Fitting a nanobody to a bacterial tRNA-binding domain

A surface that mixes charged side chains, exposed backbone and nonpolar patches poses a chemical problem: a binder must cover the greasy parts while replacing the hydrogen bonds that polar groups make with water. Here that surface belongs to a bacterial tRNA-binding domain-containing protein, and the binder is a nanobody.

Target sequence: MATIEDLHKLDIRVGRIVEVEEYPEARKPSYTMKIDFGSEVGVKQSIGQFTHYTKDELTGRLVAGVVNFPPFQMGPAVSEVLTLGFPDEEGKAILVVPEKDVPLGGKLF

Starting nanobody: QVQLVETGGGLVQPGGSLRLSCTASGFTSDDYREYWVRQAPGKGLEWLSGISEEGDRISYARSVKGRFTISRDNAKNTLYLQMNSLQPDDTAVYFCVKDVEIGYAGRGKNYWGQGTQVTVSS

This is the structural model for those sequences.
Amino acid sequence: MATIEDLHKLDIRVGRIVEVEEYPEARKPSYTMKIDFGSEVGVKQSIGQFTHYTKDELTGRLVAGVVNFPPFQMGPAVSEVLTLGFPDEEGKAILVVPEKDVPLGGKLF
Amino acid sequence: QVQLVETGGGLVQPGGSLRLSCTASGFTSDDYREYWVRQAPGKGLEWLSGISEEGDRISYARSVKGRFTISRDNAKNTLYLQMNSLQPDDTAVYFCVKDVEIGYAGRGKNYWGQGTQVTVSS
Repeated sequence: MATIEDLHKLDIRVGRIVEVEEYPEARKPSYTMKIDFGSEVGVKQSIGQFTHYTKDELTGRLVAGVVNFPPFQMGPAVSEVLTLGFPDEEGKAILVVPEKDVPLGGKLF
Repeated sequence: QVQLVETGGGLVQPGGSLRLSCTASGFTSDDYREYWVRQAPGKGLEWLSGISEEGDRISYARSVKGRFTISRDNAKNTLYLQMNSLQPDDTAVYFCVKDVEIGYAGRGKNYWGQGTQVTVSS
């Protein structure tokens, strides 16, 4: 049974995608994304299966990311942030985003 | 229950060769990739080579391409790194890493061995 303390262990922040590149070294089609989480957290790299979006659809978009996991080795690149999504009917990740514009680096509560 | 064990490290002269082995146990996943990564004294981690589960996708860092060869024996559940033309700056702790899918969206979990020391010195 989880408690509010378990939610607070995750540092989930809003950031803005500033760069998107294909990452061919991943097991499945993936992007590397550079995400700006504001001045406290800074720009972080996230690697994920978001190639059902175009790069133009992703660049500039607000996203939610877990910023306090250990770095994760994915071939030659390191993923520093888990970008959050929900599965659609085909299991593809649909981004979790704030409904309205919010300041970068705001923490999920 | 999940374990990776590296063996085959040791002391070798410049120009020499070593073969590292990494034996995996306790894994039940059918979708993974395996890597060799090293850490030289006082330095960060350097990814060297990766291989897919099926063995059909192999890649190398530029620093080792042509000298190192990654391979695997599925029957023995063992990953190998053949290292030729070793030089003093190849001195490091060498780790095998297994990147196992544990859901959707491509994020998995890294499992690391304890590492094996390779020292290249005359």

All structures and effects on binding are computed rather than measured. Numbering runs sequentially along each chain, not by an antibody scheme. Mutations are always in the binder, whose variable loops are CDR1, CDR2 and CDR3. Each variant is built from and compared with the incumbent, the best design so far. The starting design has no reliably predicted position on the target.

Problem. Does the variant with D31E in CDR1 and V100M in CDR3 bind less well than the incumbent?

Solution. Yes, it is predicted to bind less well. Both side chains lengthen while keeping their character, but neither design docks convincingly, so contacts cannot explain the decline.

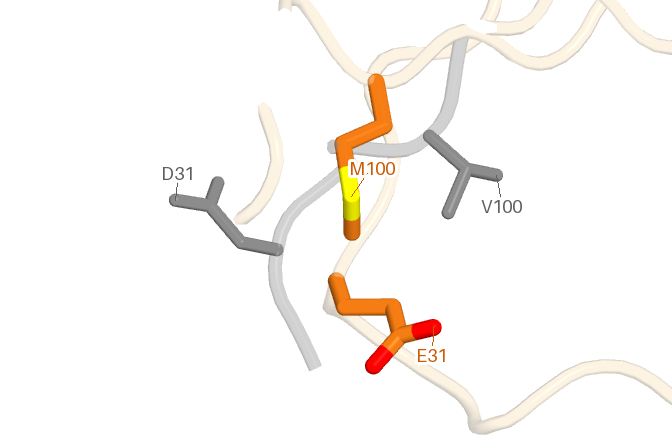
D31E and V100M, with the old binder laid onto the new pose, old side chains gray and new ones orange; target residues, blue in close-ups, are too distant to appear. Only one of the repeated predictions is pictured each time, with dashes for its possible hydrogen bonds; the text goes by what most predictions agree on, which may be fewer bonds.

Problem. If we make Y35F in CDR1 and G106A in CDR3, do we lose affinity?

Solution. Yes, predicted affinity falls. One mutation removes a hydroxyl and the other restricts the backbone. The placement stays uncertain, and their effects cannot be separated.

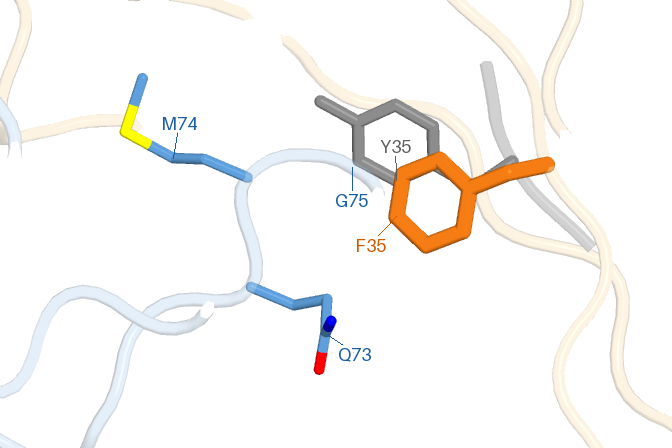
Y35F with target Q73, M74 and G75.

Problem. True or false: N110T, in CDR3, would outperform the incumbent in binding.

Solution. False, it is expected to underperform. An amide gives way to a branched alcohol, with no dependable pose to show why that hurts.

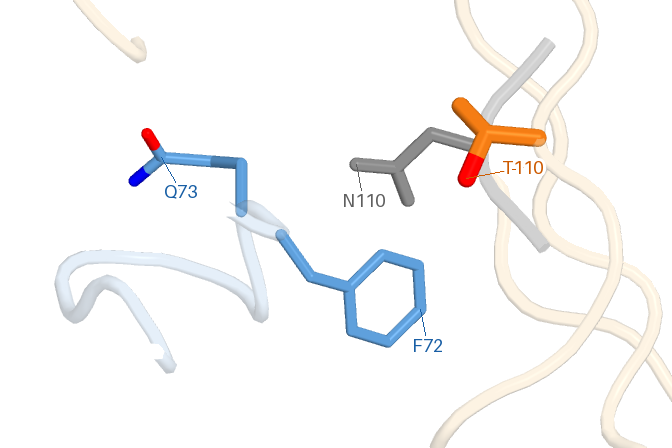
N110T with target F72 and Q73.

Problem. Does the CDR3 variant D99F bind less well than the incumbent?

Solution. Yes, modelled binding is weaker. Trading this charge for an aromatic ring does not settle the nanobody on the target.

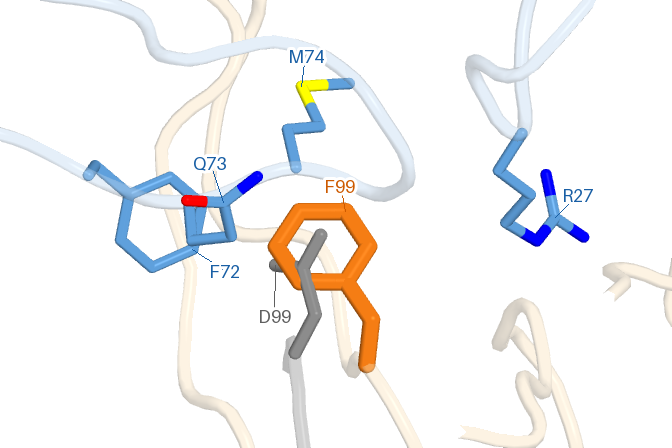
D99F with target R27, F72, Q73 and M74.

Problem. If we make R33S in CDR1 and Y104F in CDR3, do we lose affinity?

Solution. Yes, computed affinity drops. A positive charge and a hydroxyl disappear together, and the docking is too uncertain to blame either.

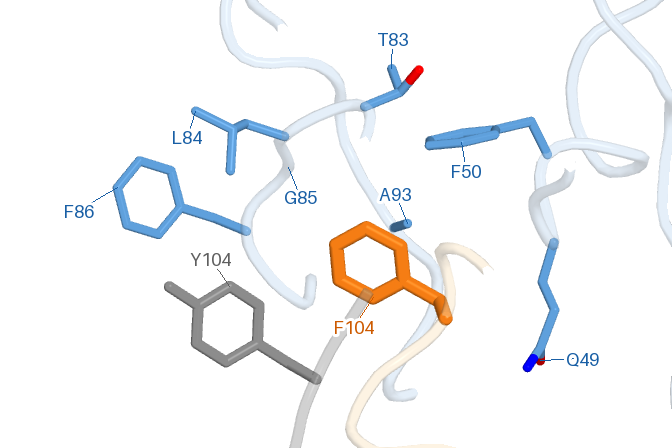
Y104F, with the old binder laid onto the new pose, among target residues including Q49, F50, T83 and G85.

Problem. True or false: G108F, in CDR3, would bind better than the incumbent.

Solution. False, it is predicted to bind worse. The loop may need glycine's flexibility or small size, though no trustworthy contacts support that inference.

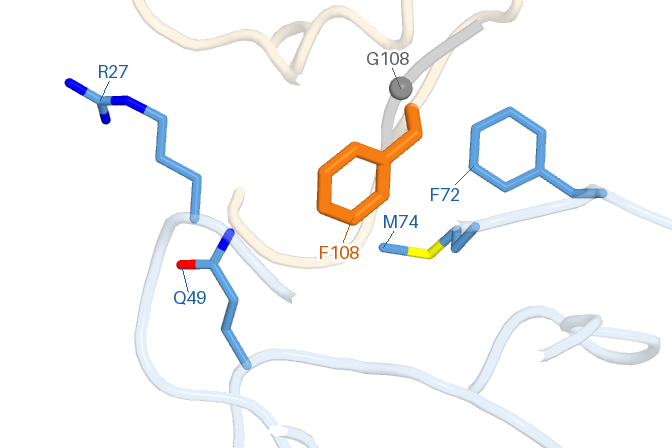
G108F with target R27, Q49, F72 and M74.

Problem. Does the variant with D99L and A105G, both in CDR3, bind less well than the incumbent?

Solution. No, it is predicted to bind far better and becomes the incumbent. A definite pose emerges, with L99 against target F72 and M74, and G105 grazing target I47, Q49 and L82. Leucine plausibly suits that nonpolar patch better than aspartate, which is costly to strip of water. Yet D99F fared worse, so greasiness alone seems insufficient. Leucine's shape, the freedom of glycine at 105, or both may be responsible.

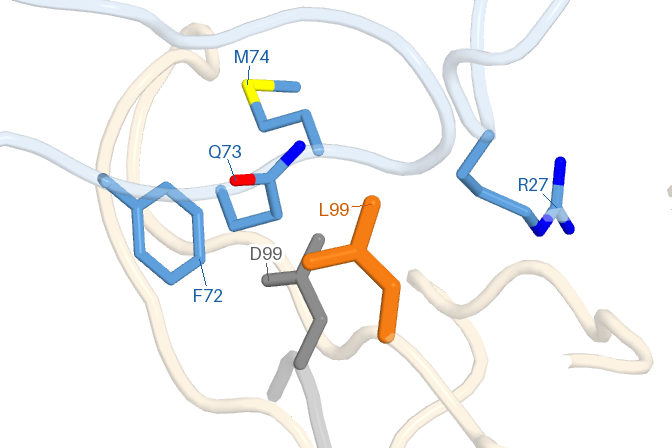
D99L with target R27, F72, Q73 and M74.

Problem. If we make D31S in CDR1 and G105R in CDR3, do we lose affinity?

Solution. Yes, predicted affinity falls sharply, and the pose becomes uncertain. Serine cannot keep D31's salt bridge to target K28, and arginine may crowd the spot where G105 approached target I47, Q49 and L82. Either could account for the loss.

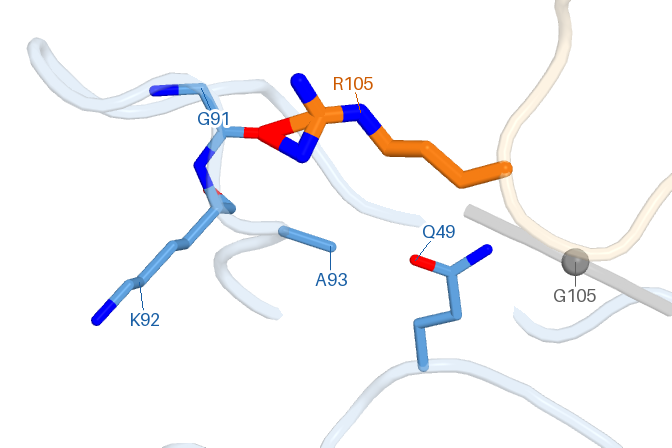
G105R with target Q49, G91, K92 and A93.

Problem. True or false: Y104K, in CDR3, would outperform the incumbent.

Solution. False, the two roughly tie in predicted binding, and Y104 stays. Tyrosine rests against target F50, L82 and A93 and hydrogen-bonds to the backbone of target T83 and G85. Lysine instead lies along target Q49 and bonds to the backbone of target G91. Elsewhere, binder R107 gains contact with target F72, while binder Y32 loses a backbone hydrogen bond to target R27. Both residues at 104 pair backbone to backbone with target Q49, which may help explain the tolerance.

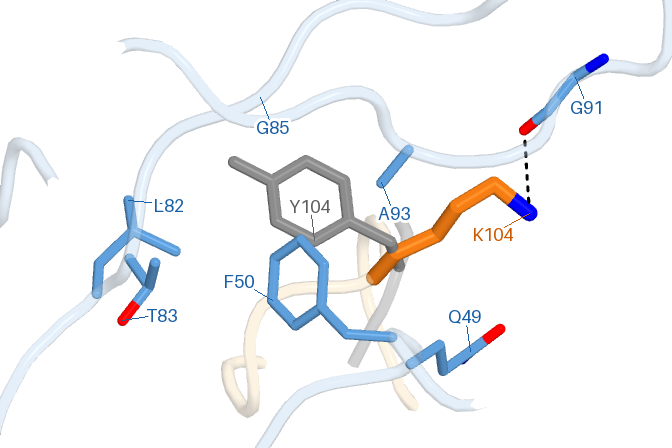
Y104K with target Q49, F50, L82, T83, G85, G91 and A93.

Problem. Does the CDR1 variant D30Q bind less well than the incumbent?

Solution. No, modelled binding improves, and D30Q is carried forward. Q30 only brushes target R27, where D30 had a backbone hydrogen bond, so the local contact does not explain the gain. The benefit may lie in neighbouring adjustments: binder D31 now leans on target R27, binder Y35 meets target E25, and binder framework residue W47 trades target E25 for Q73.

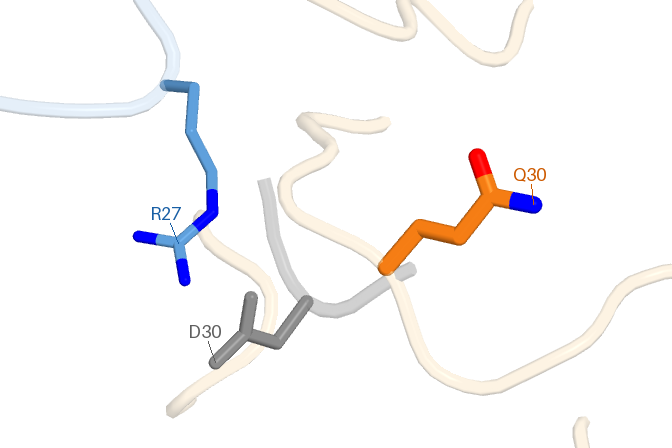
D30Q with target R27.

Problem. If we make S52N in CDR2, do we lose affinity?

Solution. No, we gain predicted affinity, and this variant becomes the incumbent. S52 had no lasting contact, whereas N52 hydrogen-bonds to the backbone of target R27, probably because its amide reaches farther than serine's hydroxyl. Binder E101 also gains a hydrogen bond to target Q49, although binder R33 loses one to the backbone of target P24.

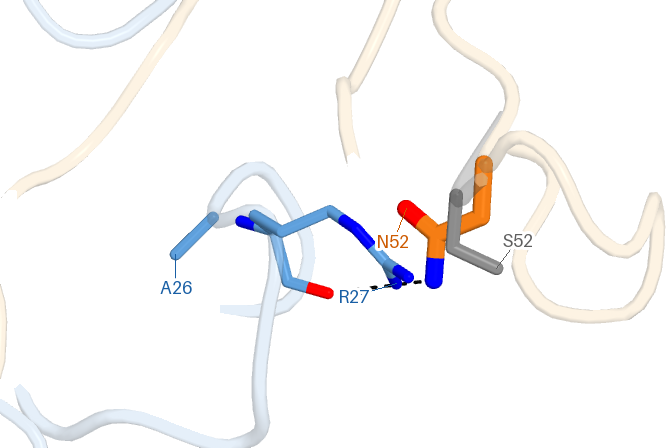
S52N with target A26 and R27.

Problem. True or false: S59R, in CDR2, would bind better than the incumbent.

Solution. False, it is expected to bind far worse. Serine's hydrogen bond to target E25 gives way to arginine lying against target P24. Binder R33 loses its salt bridge to target E25, binder N52 loses its bond to target R27, and binder W47 shifts from target Q73 back to E25. A positive charge near glutamate looks attractive, but its bulk appears to disrupt the existing network.

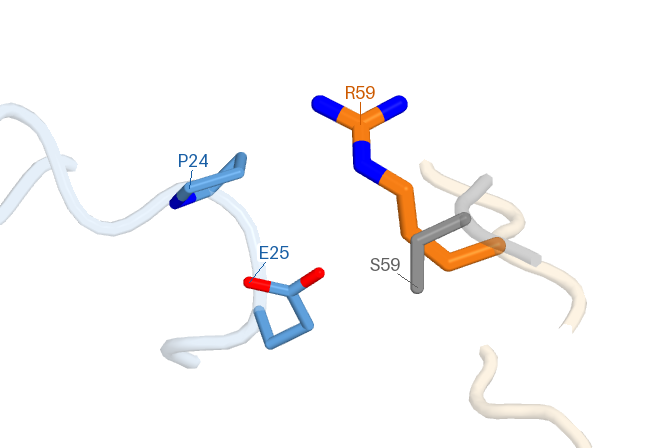
S59R with target P24 and E25.

Problem. Does the variant with R57D in CDR2 and R107S in CDR3 bind less well than the incumbent?

Solution. Yes, far less well by prediction, with no clear docking position. R57 had hydrogen-bonded to the backbone of target P24, A26 and R27. R107 had covered target F69 and L82 while bonding to the backbone of target P70. Aspartate cannot donate to backbone carbonyls and serine lacks arginine's reach, so both mutations are plausible causes.

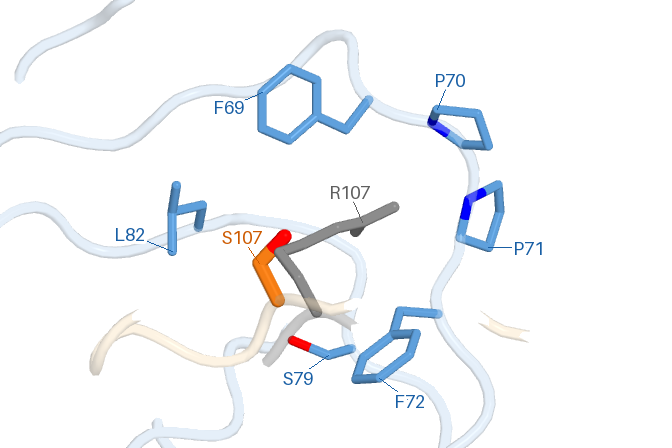
R107S with target F69, P70, P71, F72, S79 and L82.

Problem. If we make Y35G in CDR1, do we lose affinity?

Solution. Yes, computed affinity falls. Tyrosine sat against target E25 and G75 and hydrogen-bonded to the former's backbone, while glycine makes no stable contact. Binder E101 also loses its bond to target Q49. A new salt bridge from binder E53 to target R27 apparently cannot compensate.

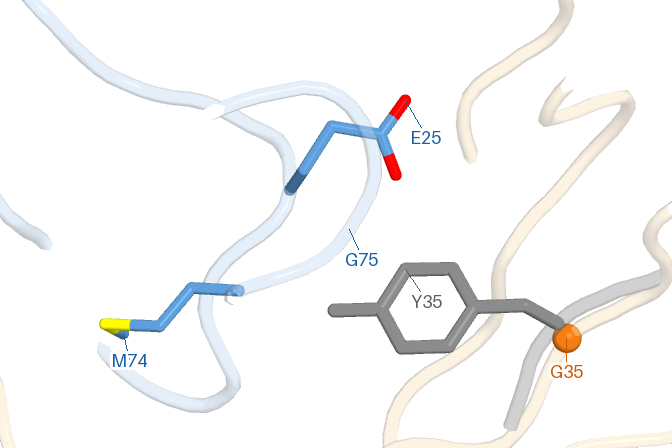
Y35G with target E25, M74 and G75.

Problem. True or false: Y104L with R107Y, both in CDR3, would outperform the incumbent.

Solution. False, predicted binding is far weaker, and the pose is no longer reliable. Leucine cannot reproduce Y104's hydrogen bonds to the backbone of target T83 and G85, and tyrosine may fit poorly where R107 met target F69, P70 and L82. The tolerance of Y104K casts suspicion on R107Y, but this pair does not isolate it.

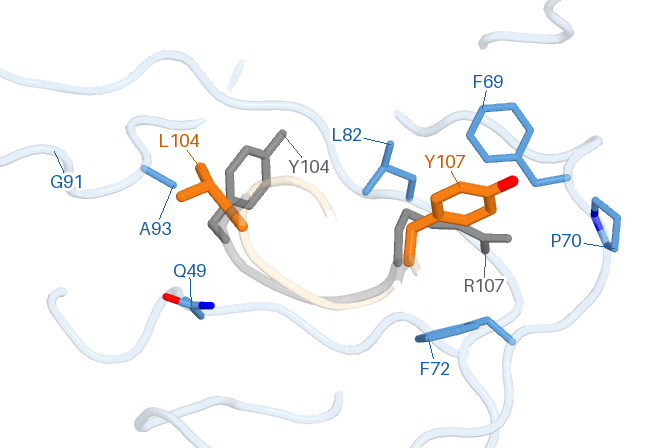
Y104L and R107Y with target residues including Q49, F69, P70 and L82.

Problem. Does the CDR2 variant S59L bind less well than the incumbent?

Solution. Yes, modelled binding is much weaker. Leucine presses on target P24 and E25 but cannot make serine's hydrogen bond to the latter. The bonds from binder N52 to target R27 and binder E101 to target Q49 also vanish. Since arginine and leucine both fare badly, this position probably needs a small polar side chain.

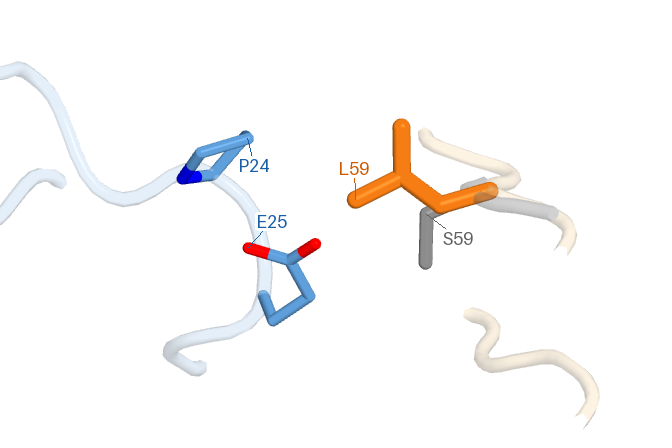
S59L with target P24 and E25.

Problem. If we make N110R in CDR3, do we lose affinity?

Solution. Yes, predicted affinity drops steeply, and the placement becomes doubtful. N110 had hydrogen-bonded to the backbone of target Q73. Arginine can also donate hydrogen bonds, as can the threonine tried in the starting design, so asparagine's length and shape may be what matters.

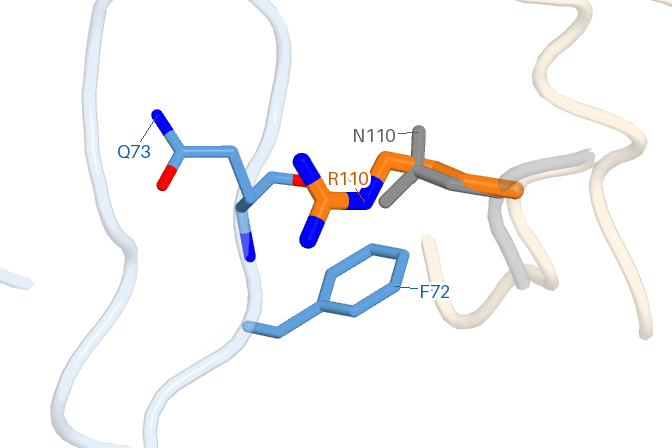
N110R, laid onto the earlier design's pose, with target F72 and Q73.

Problem. True or false: R57E in CDR2 with R107F in CDR3 would bind better than the incumbent.

Solution. False, computed binding is far worse, without a convincing pose. Glutamate cannot donate R57's hydrogen bonds to the backbone of target P24, A26 and R27. Phenylalanine might cover target F69 and L82, but cannot replace R107's bond to target P70. Neither arginine was mutated alone, so their separate importance is unresolved.

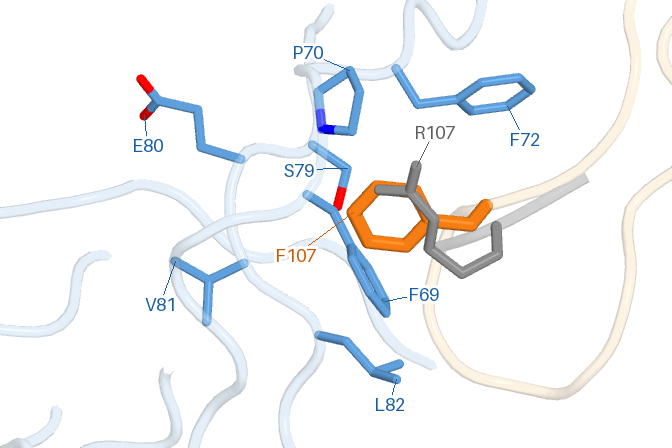
R107F with target residues including F69, P70, F72 and L82.

The best design overall carries D30Q, S52N, D99L and A105G. It has a confidently modelled interface and is predicted to bind far better than the start.

Final nanobody: QVQLVETGGGLVQPGGSLRLSCTASGFTSQDYREYWVRQAPGKGLEWLSGINEEGDRISYARSVKGRFTISRDNAKNTLYLQMNSLQPDDTAVYFCVKLVEIGYGGRGKNYWGQGTQVTVSS

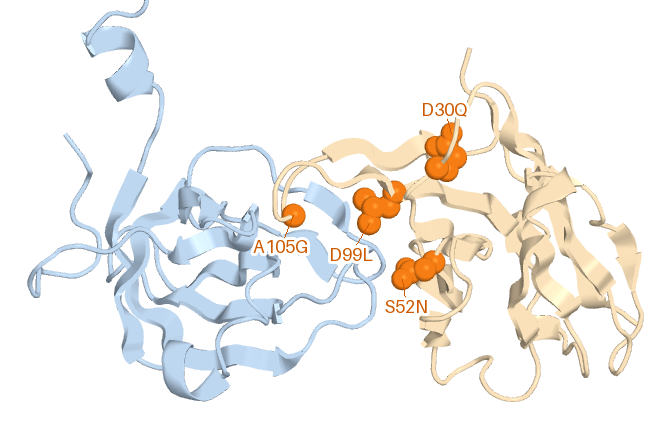
The final complex, with the target pale blue, the binder pale orange and side chains that differ from the start as orange spheres.

Along the target loop from P24 to R27, the predictions favor hydrogen-bond donors that reach its backbone: binder R33, Y35, N52 and R57. Target E25 also takes a salt bridge from binder R33 and a hydrogen bond from the small S59, while target R27 pairs with the binder's acidic D31 and E54 and contacts its E101. Nearby, glutamine is preferred to aspartate at binder position 30.

In CDR3, the predictions favor leucine at 99, against target F72, together with glycine at 105. Binder Y104 and G106 pair their backbones with target Q49 and I47 respectively, and lysine is tolerated at 104. Binder R107 combines packing with hydrogen bonding around target F69 and P70, while binder N110 and framework W47 meet target Q73. The predictions argue against bulk at 59, stripping the side chain from 35, arginine at 110, and replacing the arginines at 57 and 107 together.